# Design review: an antibody Fv against an alphaproteobacterial toxin

The starting design is an antibody Fv that sits on a toxin from Alphaproteobacteria mainly through its heavy chain (HC), with a small contribution from its light chain (LC). All structures and binding outcomes here are computed, not measured.

Target, possibly one domain of the toxin: MPRFQLSREAQSDLDAIADYTLERWGKEQARIYIDALHGRLTELAHQPLLGRKRDEVAEGLLCFPFESHVVFYALADFGIAVVRVLHKRQDPFRHID

Starting design: VH: QLQLQESGPGLVKPSETLTLTCTVSGGSVSNSFVSLVWIRQPPGKGLEWIGHIYFGIVPSYNPSLKSRVTVSVDTSKNQFSLKLNSVAATDTALYYCARIRTFLPKQKSAIWGQGTLVTVSS VL: QSALTQPASVSGSPGQSITISCTGTSSDIEDYDFVSWYQQHPGKAPELMIYKVSNRPSGVSDRFSGSKSGNTASLTISGLQAEDEADYYCSSRVRPLFQVFGGGTKLTVL

Numbering is sequential along each chain. In CDR-H1 and CDR-H2, HC Phe33 and Phe55 cover a hydrophobic patch around target Ala58, Leu61 and Val83, while HC Ile57 rests on the strands carrying target Gln5 and Ala81. In CDR-H3, HC Phe103, Leu104 and Pro105 gather around target Val57. Polar contacts reach target Glu9, Glu59 and Asp97.

Each step makes replacements in the baseline, the best design so far, and is judged against it.

## Step 1: HC S28K and S32K

Placing lysines in CDR-H1 through HC S28K and S32K is predicted to impair binding severely. HC Ser28 has no steady contact, whereas HC Ser32 hydrogen-bonds to target Ser7 and Glu9. The variant cannot be placed reliably. A long lysine may not fit where serine makes short-range bonds, even beside an acid, but the two replacements are not separated.

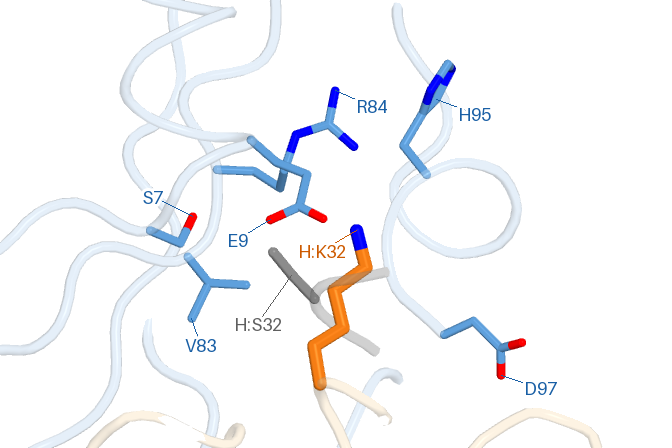
HC S32K, with the old side chain in gray, the new in orange, and target residues including Ser7, Glu9 and Asp97 in blue. In every panel, a dashed line is a polar contact in that particular model; some don't hold up in repeat predictions, and the text doesn't count them.

## Step 2: HC L104K

The predicted effect of HC L104K, in CDR-H3, is strongly negative. The leucine lies along target Glu56, Val57 and Ala58 and shares a backbone hydrogen bond with Val57. With lysine, no dependable binding arrangement emerges. Although this target loop is acidic, the part that leucine covers probably needs a nonpolar partner.

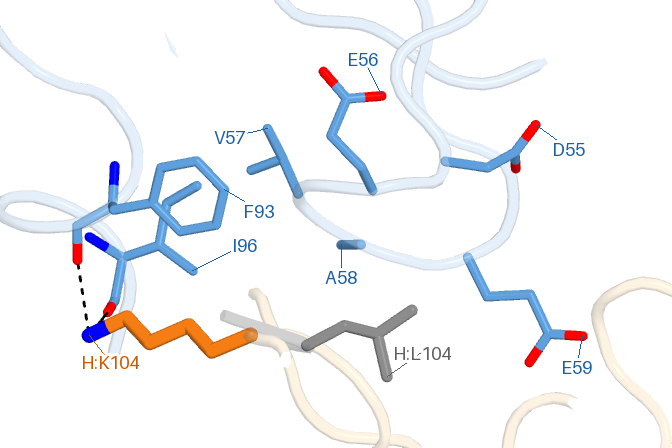
HC L104K beside target Asp55 through Glu59, Phe93 and Ile96.

## Step 3: HC I57V

HC I57V, in CDR-H2, underperforms badly in silico. Isoleucine fits against target Gln5, Leu6, Ser7 and Ala81, while the valine variant's placement is uncertain. Valine keeps the branching and hydrophobicity but is one carbon smaller, which suggests that filling this space matters.

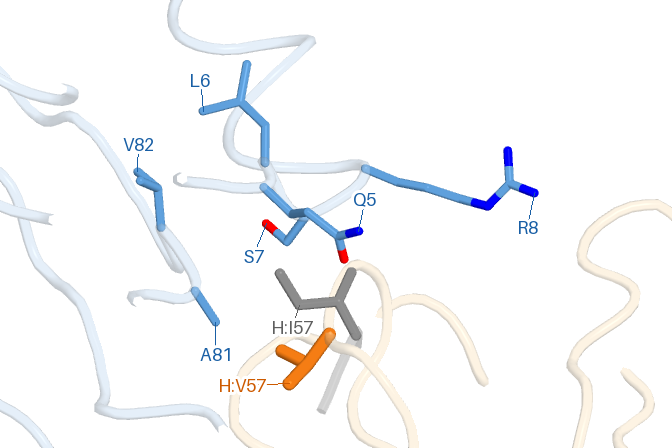
HC I57V, with the variant laid onto the earlier design's pose, near target Gln5, Leu6, Ser7 and Ala81.

## Step 4: HC F103L and P105G

Together, HC F103L and P105G are predicted to impair binding greatly, so the start remains the baseline. Both original residues contact target Val57 and Phe93, and the phenylalanine also reaches target Ile96. The variant gives no trustworthy pose. Lost aromatic surface or a more flexible CDR-H3 could each be responsible.

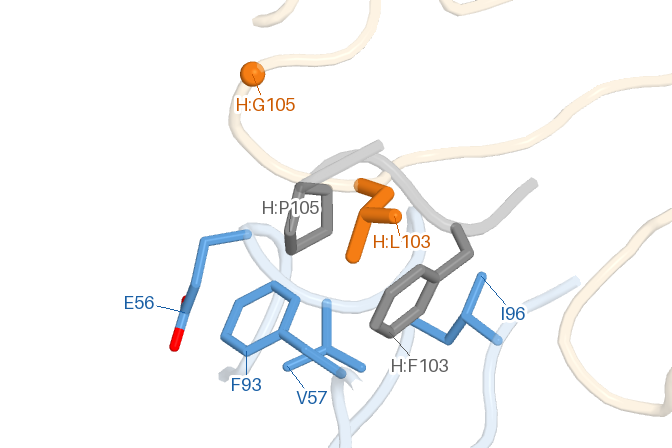
HC F103L and P105G with target Glu56, Val57, Phe93 and Ile96.

## Step 5: HC Y54W and P59L

With HC Y54W and P59L in CDR-H2, the design outperforms the start by a wide margin in silico and becomes the baseline. HC Tyr54 hydrogen-bonds to the backbone of target Glu59; tryptophan instead lies against target Ala58, Leu61 and Ala74, a nonpolar surface suited to its larger ring system. HC Pro59 has no lasting contact, whereas leucine forms a backbone hydrogen bond with target Asp77. Removing proline frees an amide NH and relaxes the backbone, either of which may permit that pairing.

The pose also shifts: HC Ile57 gains target Phe78, and HC Ser32 loses its bonds to target Ser7 and Glu9. The credit belongs to the pair, and both replacements are carried forward.

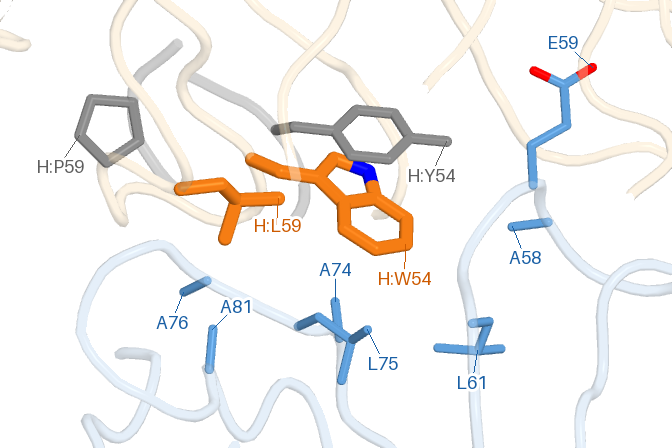
HC Y54W and P59L among target residues including Ala58, Glu59, Leu61, Ala74 and Ala76.

## Step 6: HC L59I

HC L59I has a large negative predicted effect. The backbone bond to target Asp77 gives way to a glancing contact, and HC Trp54 loses target Ala58 and Leu61. Some starting contacts return, including HC Ser32 with target Glu9. Since the two side chains are isomers, shape is the likely cause: branching next to the backbone may disturb how CDR-H2 sits.

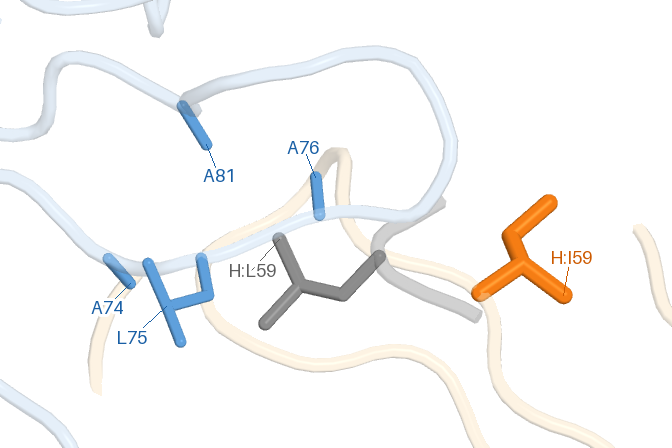
HC L59I near target Ala74, Leu75, Ala76 and Ala81.

## Step 7: HC L59W

Tryptophan at the same position, HC L59W, is predicted to impair binding sharply. Where leucine allows backbone pairing with target Asp77, this variant has no reliable pose. The indole may be too bulky for the two backbones to approach each other.

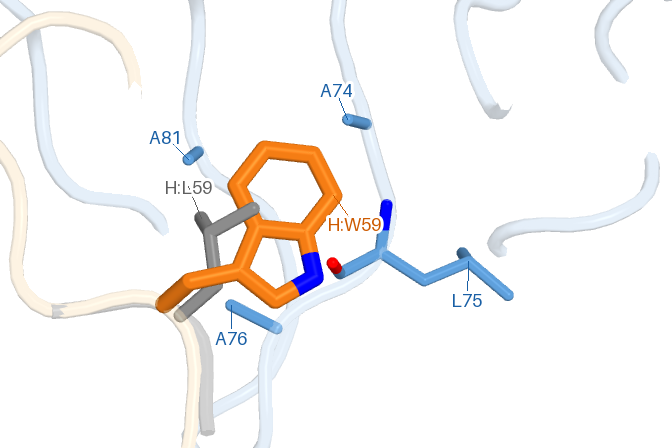
HC L59W alongside target Ala74, Leu75, Ala76 and Ala81.

## Step 8: HC I57V

Repeated on the current baseline, HC I57V underperforms heavily in silico. Isoleucine now contacts target Gln5, Ser7, Phe78 and Ala81, and valine again leaves the complex poorly defined. The changes elsewhere in CDR-H2 apparently do not relieve the need for the larger side chain.

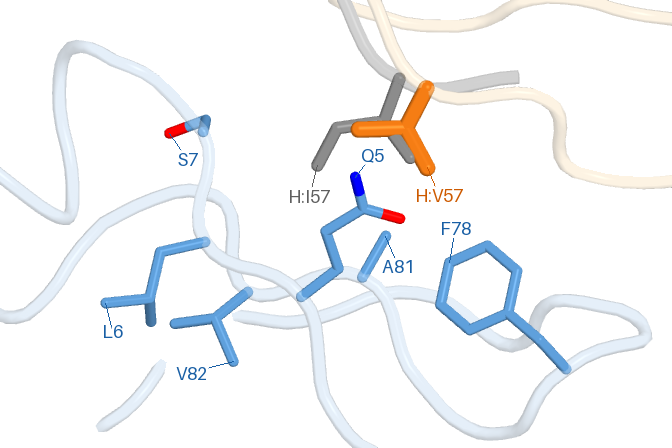
HC I57V facing target Gln5, Ser7, Phe78 and Ala81.

## Step 9: LC R93H

LC R93H, in CDR-L3, is predicted to improve binding and joins the baseline. Arginine only grazes target Glu59 and Gly60, while histidine settles against Glu59. A compact ring may fit this loop better than a long, flexible cation, despite the target's negative charge. Elsewhere, HC Ser32 regains its hydrogen bond to target Glu9, HC Phe55 also reaches that glutamate, and HC Asn31 loses target Asp97, so part of the effect may be indirect.

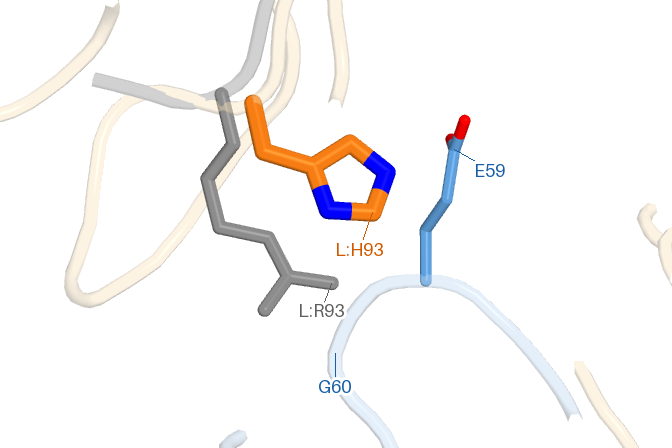
LC R93H next to target Glu59 and Gly60.

## Step 10: HC L59I and F103L

For HC L59I combined with F103L, the predicted effect is strongly negative. HC Ile59 loses the bond to target Asp77, and HC Trp54 again leaves target Ala58 and Leu61. HC Leu103 keeps target Val57, Ile96 and Asp97 but misses Phe93. L59I is already costly alone, so the share due to F103L is unknown.

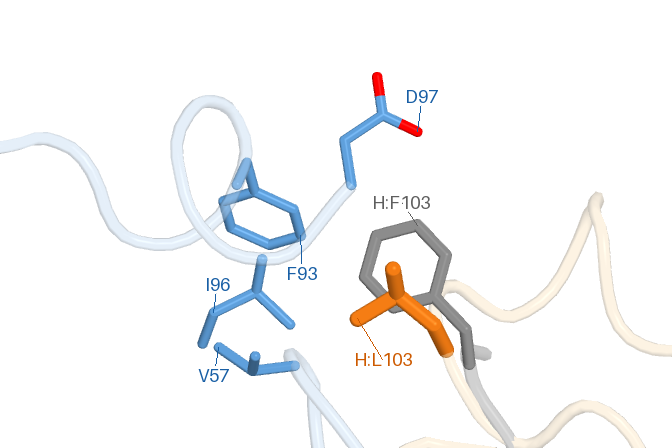
HC F103L with target Val57, Phe93, Ile96 and Asp97.

## Step 11: HC I57V and LC H93T

Pairing HC I57V with LC H93T is predicted to impair binding substantially. Valine touches the same target residues as isoleucine, so its contacts explain little, though its earlier results make it a likely contributor. The small threonine only brushes target Glu59, where histidine rests firmly. HC Trp54 also loses target Val83, and HC Leu104 its packing against target Val57.

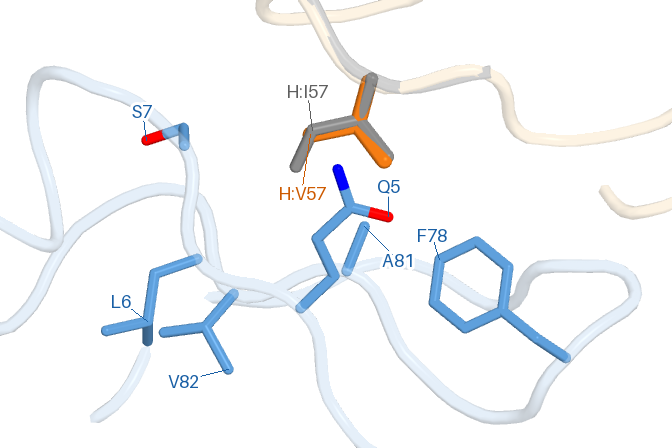
HC I57V amid target residues including Gln5, Ser7, Phe78 and Ala81.

## Step 12: HC L59F and F103L

The variant carrying HC L59F and F103L greatly underperforms the baseline in silico. HC Phe59 skims target Asp77 without the backbone bond, and HC Trp54 comes away from target Ala58 and Leu61. HC Leu103 retains only target Asp97, giving up Val57, Phe93 and Ile96. Both loops lose hydrophobic contact, and either replacement could account for the result.

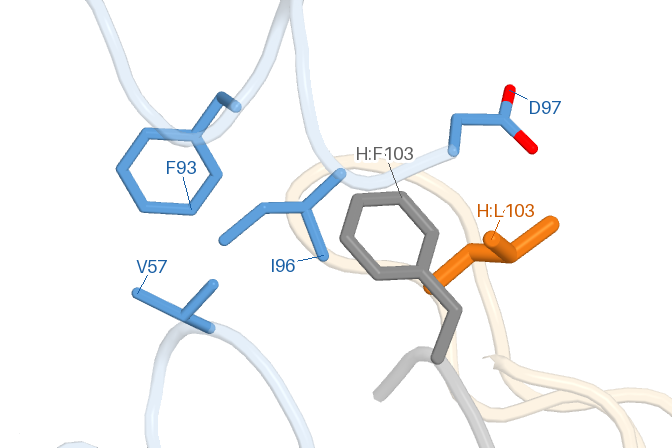
HC F103L shown with target Val57, Phe93, Ile96 and Asp97.

## Step 13: HC I57V and LC H93Y

HC I57V with LC H93Y has a large negative predicted effect. Valine keeps target Gln5, Phe78 and Ala81 but loses Ser7, and tyrosine has only a marginal hold on target Glu59. HC Phe33 and Leu104 both lose packing against target Val57, suggesting a disturbance that spreads beyond the replaced positions.

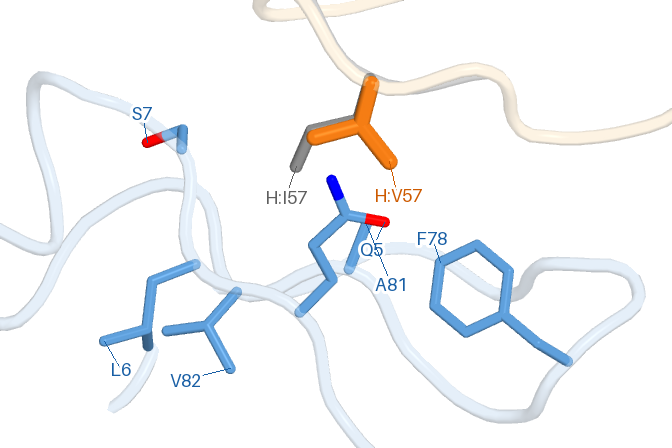
HC I57V near target Gln5, Ser7, Phe78 and Ala81.

## Step 14: HC T102Y

In CDR-H3, HC T102Y is predicted to impair binding severely. Threonine lightly touches target Val57 and Ala58, whereas tyrosine presses against target Ala58 and Glu59 and hydrogen-bonds to the latter. However, HC Phe103 loses target Val57, HC Trp54 loses target Val83, and HC Phe55 loses target Glu9. The larger residue seems to gain its contacts at the expense of more valuable ones.

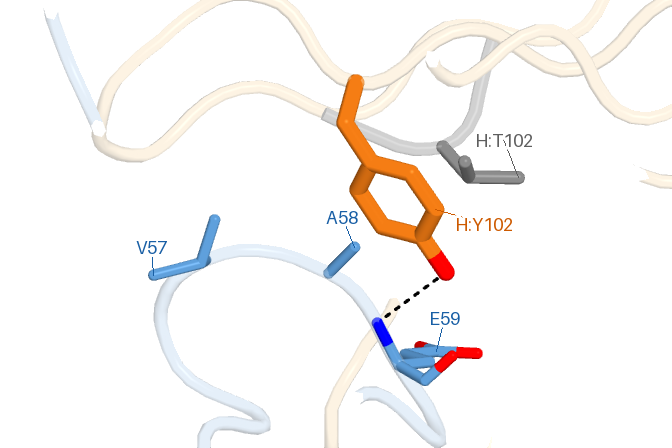
HC T102Y beside target Val57, Ala58 and Glu59.

## Step 15: LC H93Y

On its own, LC H93Y underperforms in silico. Contact moves from target Glu59 to Gly60, perhaps because the longer ring cannot sit where histidine does. HC Ser32 loses its bond to target Glu9, and HC Phe33 loses target Val57. The setback is smaller than in step 13, consistent with HC I57V adding a cost there.

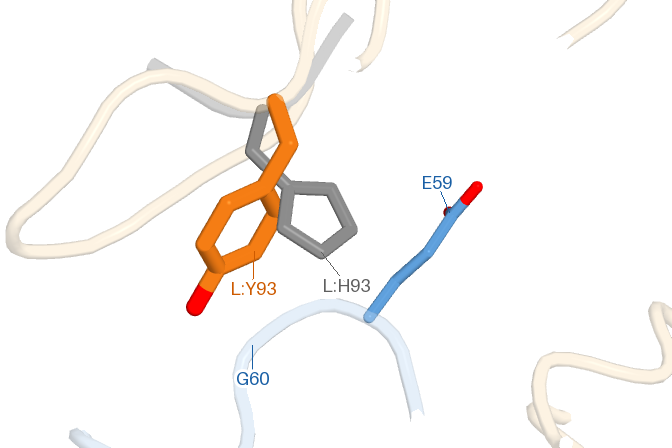
LC H93Y with target Glu59 and Gly60.

## Step 16: HC F33I

The predicted effect of HC F33I, in CDR-H1, is negative. Phenylalanine spans target Val57, Ala58 and Ile96; isoleucine keeps Ile96 and adds Asp97 but lets go of the Val57 loop. The bond between HC Ser32 and target Glu9 also disappears. The aromatic ring probably supplies the reach needed to bridge the target's loop and helix.

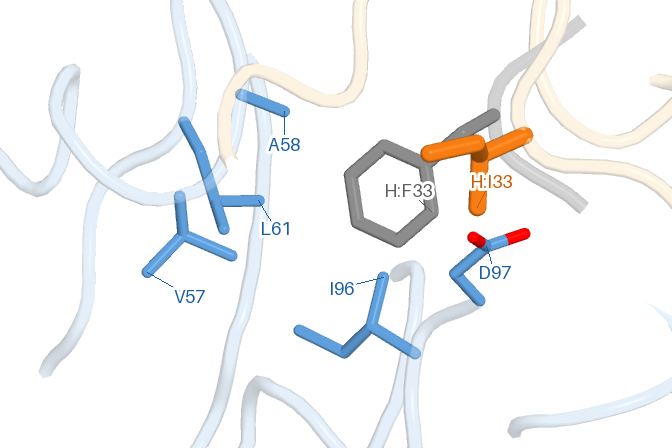
HC F33I among target Val57, Ala58, Leu61, Ile96 and Asp97.

## Step 17: HC T102L

HC T102L underperforms by a wide margin in silico. Threonine's faint contact with target Val57 and Ala58 is exchanged for a backbone hydrogen bond with target Glu59. Meanwhile HC Trp54 loses target Val83, and HC Ser32 and Phe55 lose target Glu9. As with tyrosine, added bulk here may displace the neighboring loops.

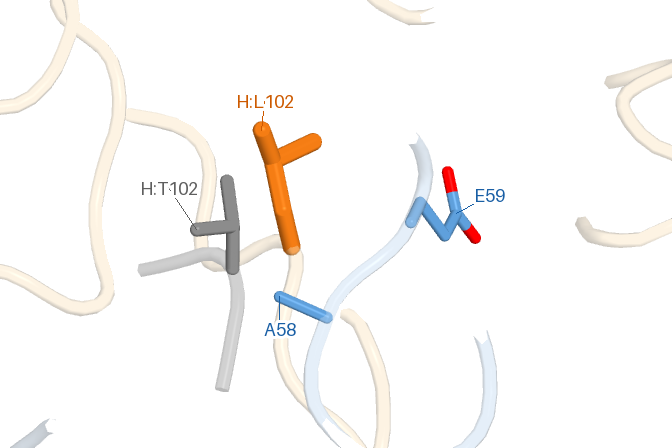
HC T102L next to target Ala58 and Glu59.

## The final design: HC Y54W, HC P59L and LC R93H

The best design of the series is the baseline from step 9, which far outperforms the start in silico.

Final design: VH: QLQLQESGPGLVKPSETLTLTCTVSGGSVSNSFVSLVWIRQPPGKGLEWIGHIWFGIVLSYNPSLKSRVTVSVDTSKNQFSLKLNSVAATDTALYYCARIRTFLPKQKSAIWGQGTLVTVSS VL: QSALTQPASVSGSPGQSITISCTGTSSDIEDYDFVSWYQQHPGKAPELMIYKVSNRPSGVSDRFSGSKSGNTASLTISGLQAEDEADYYCSSHVRPLFQVFGGGTKLTVL

Its interface is modelled with confidence. Around the hydrophobic center, HC Tyr61 and Lys66 engage target Asp77 through a backbone hydrogen bond and a salt bridge, respectively, and HC Lys108 forms a salt bridge with target Glu59. LC Phe34 lies over target Asp55, Glu59 and Gly60, and LC Leu97 meets target Ala76.

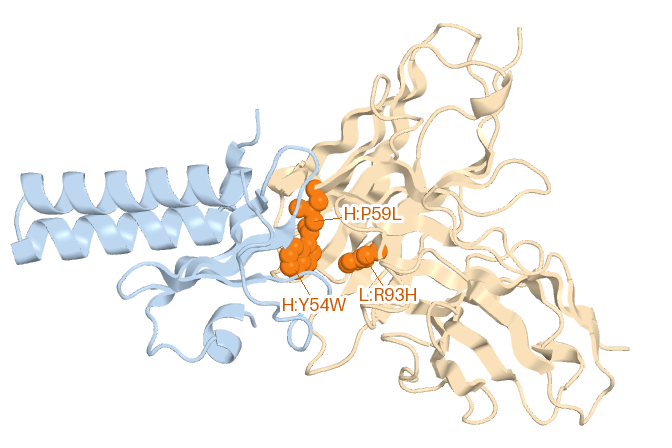
The final complex, with the target in pale blue, the binder in pale orange and the side chains that differ from the start as orange spheres.

## What this target wants from a binder

The predictions favor closely fitted hydrophobic side chains over target Val57, Ala58, Leu61, Ala74, Val83, Phe93 and Ile96. Aromatics at HC 33, 54, 55 and 103 provide that cover, with HC Leu104 and Pro105. Single replacements support HC Phe33 and Leu104; the case for the others rests on paired replacements or contacts alone.

They also favor exact aliphatic shapes in CDR-H2: isoleucine at HC 57, against target Gln5, Phe78 and Ala81, and leucine at HC 59, the only residue tried there that pairs with the backbone of target Asp77. Near target Glu59, compact polar residues fare best, namely histidine at LC 93 and threonine at HC 102.

The predictions argue against shortening HC Ile57, putting isoleucine or an aromatic at HC 59, enlarging HC Thr102, and adding lysine at HC 104 or at HC 28 and 32 together, even with acids nearby. A new hydrogen bond appears to be a poor trade when it costs existing hydrophobic packing.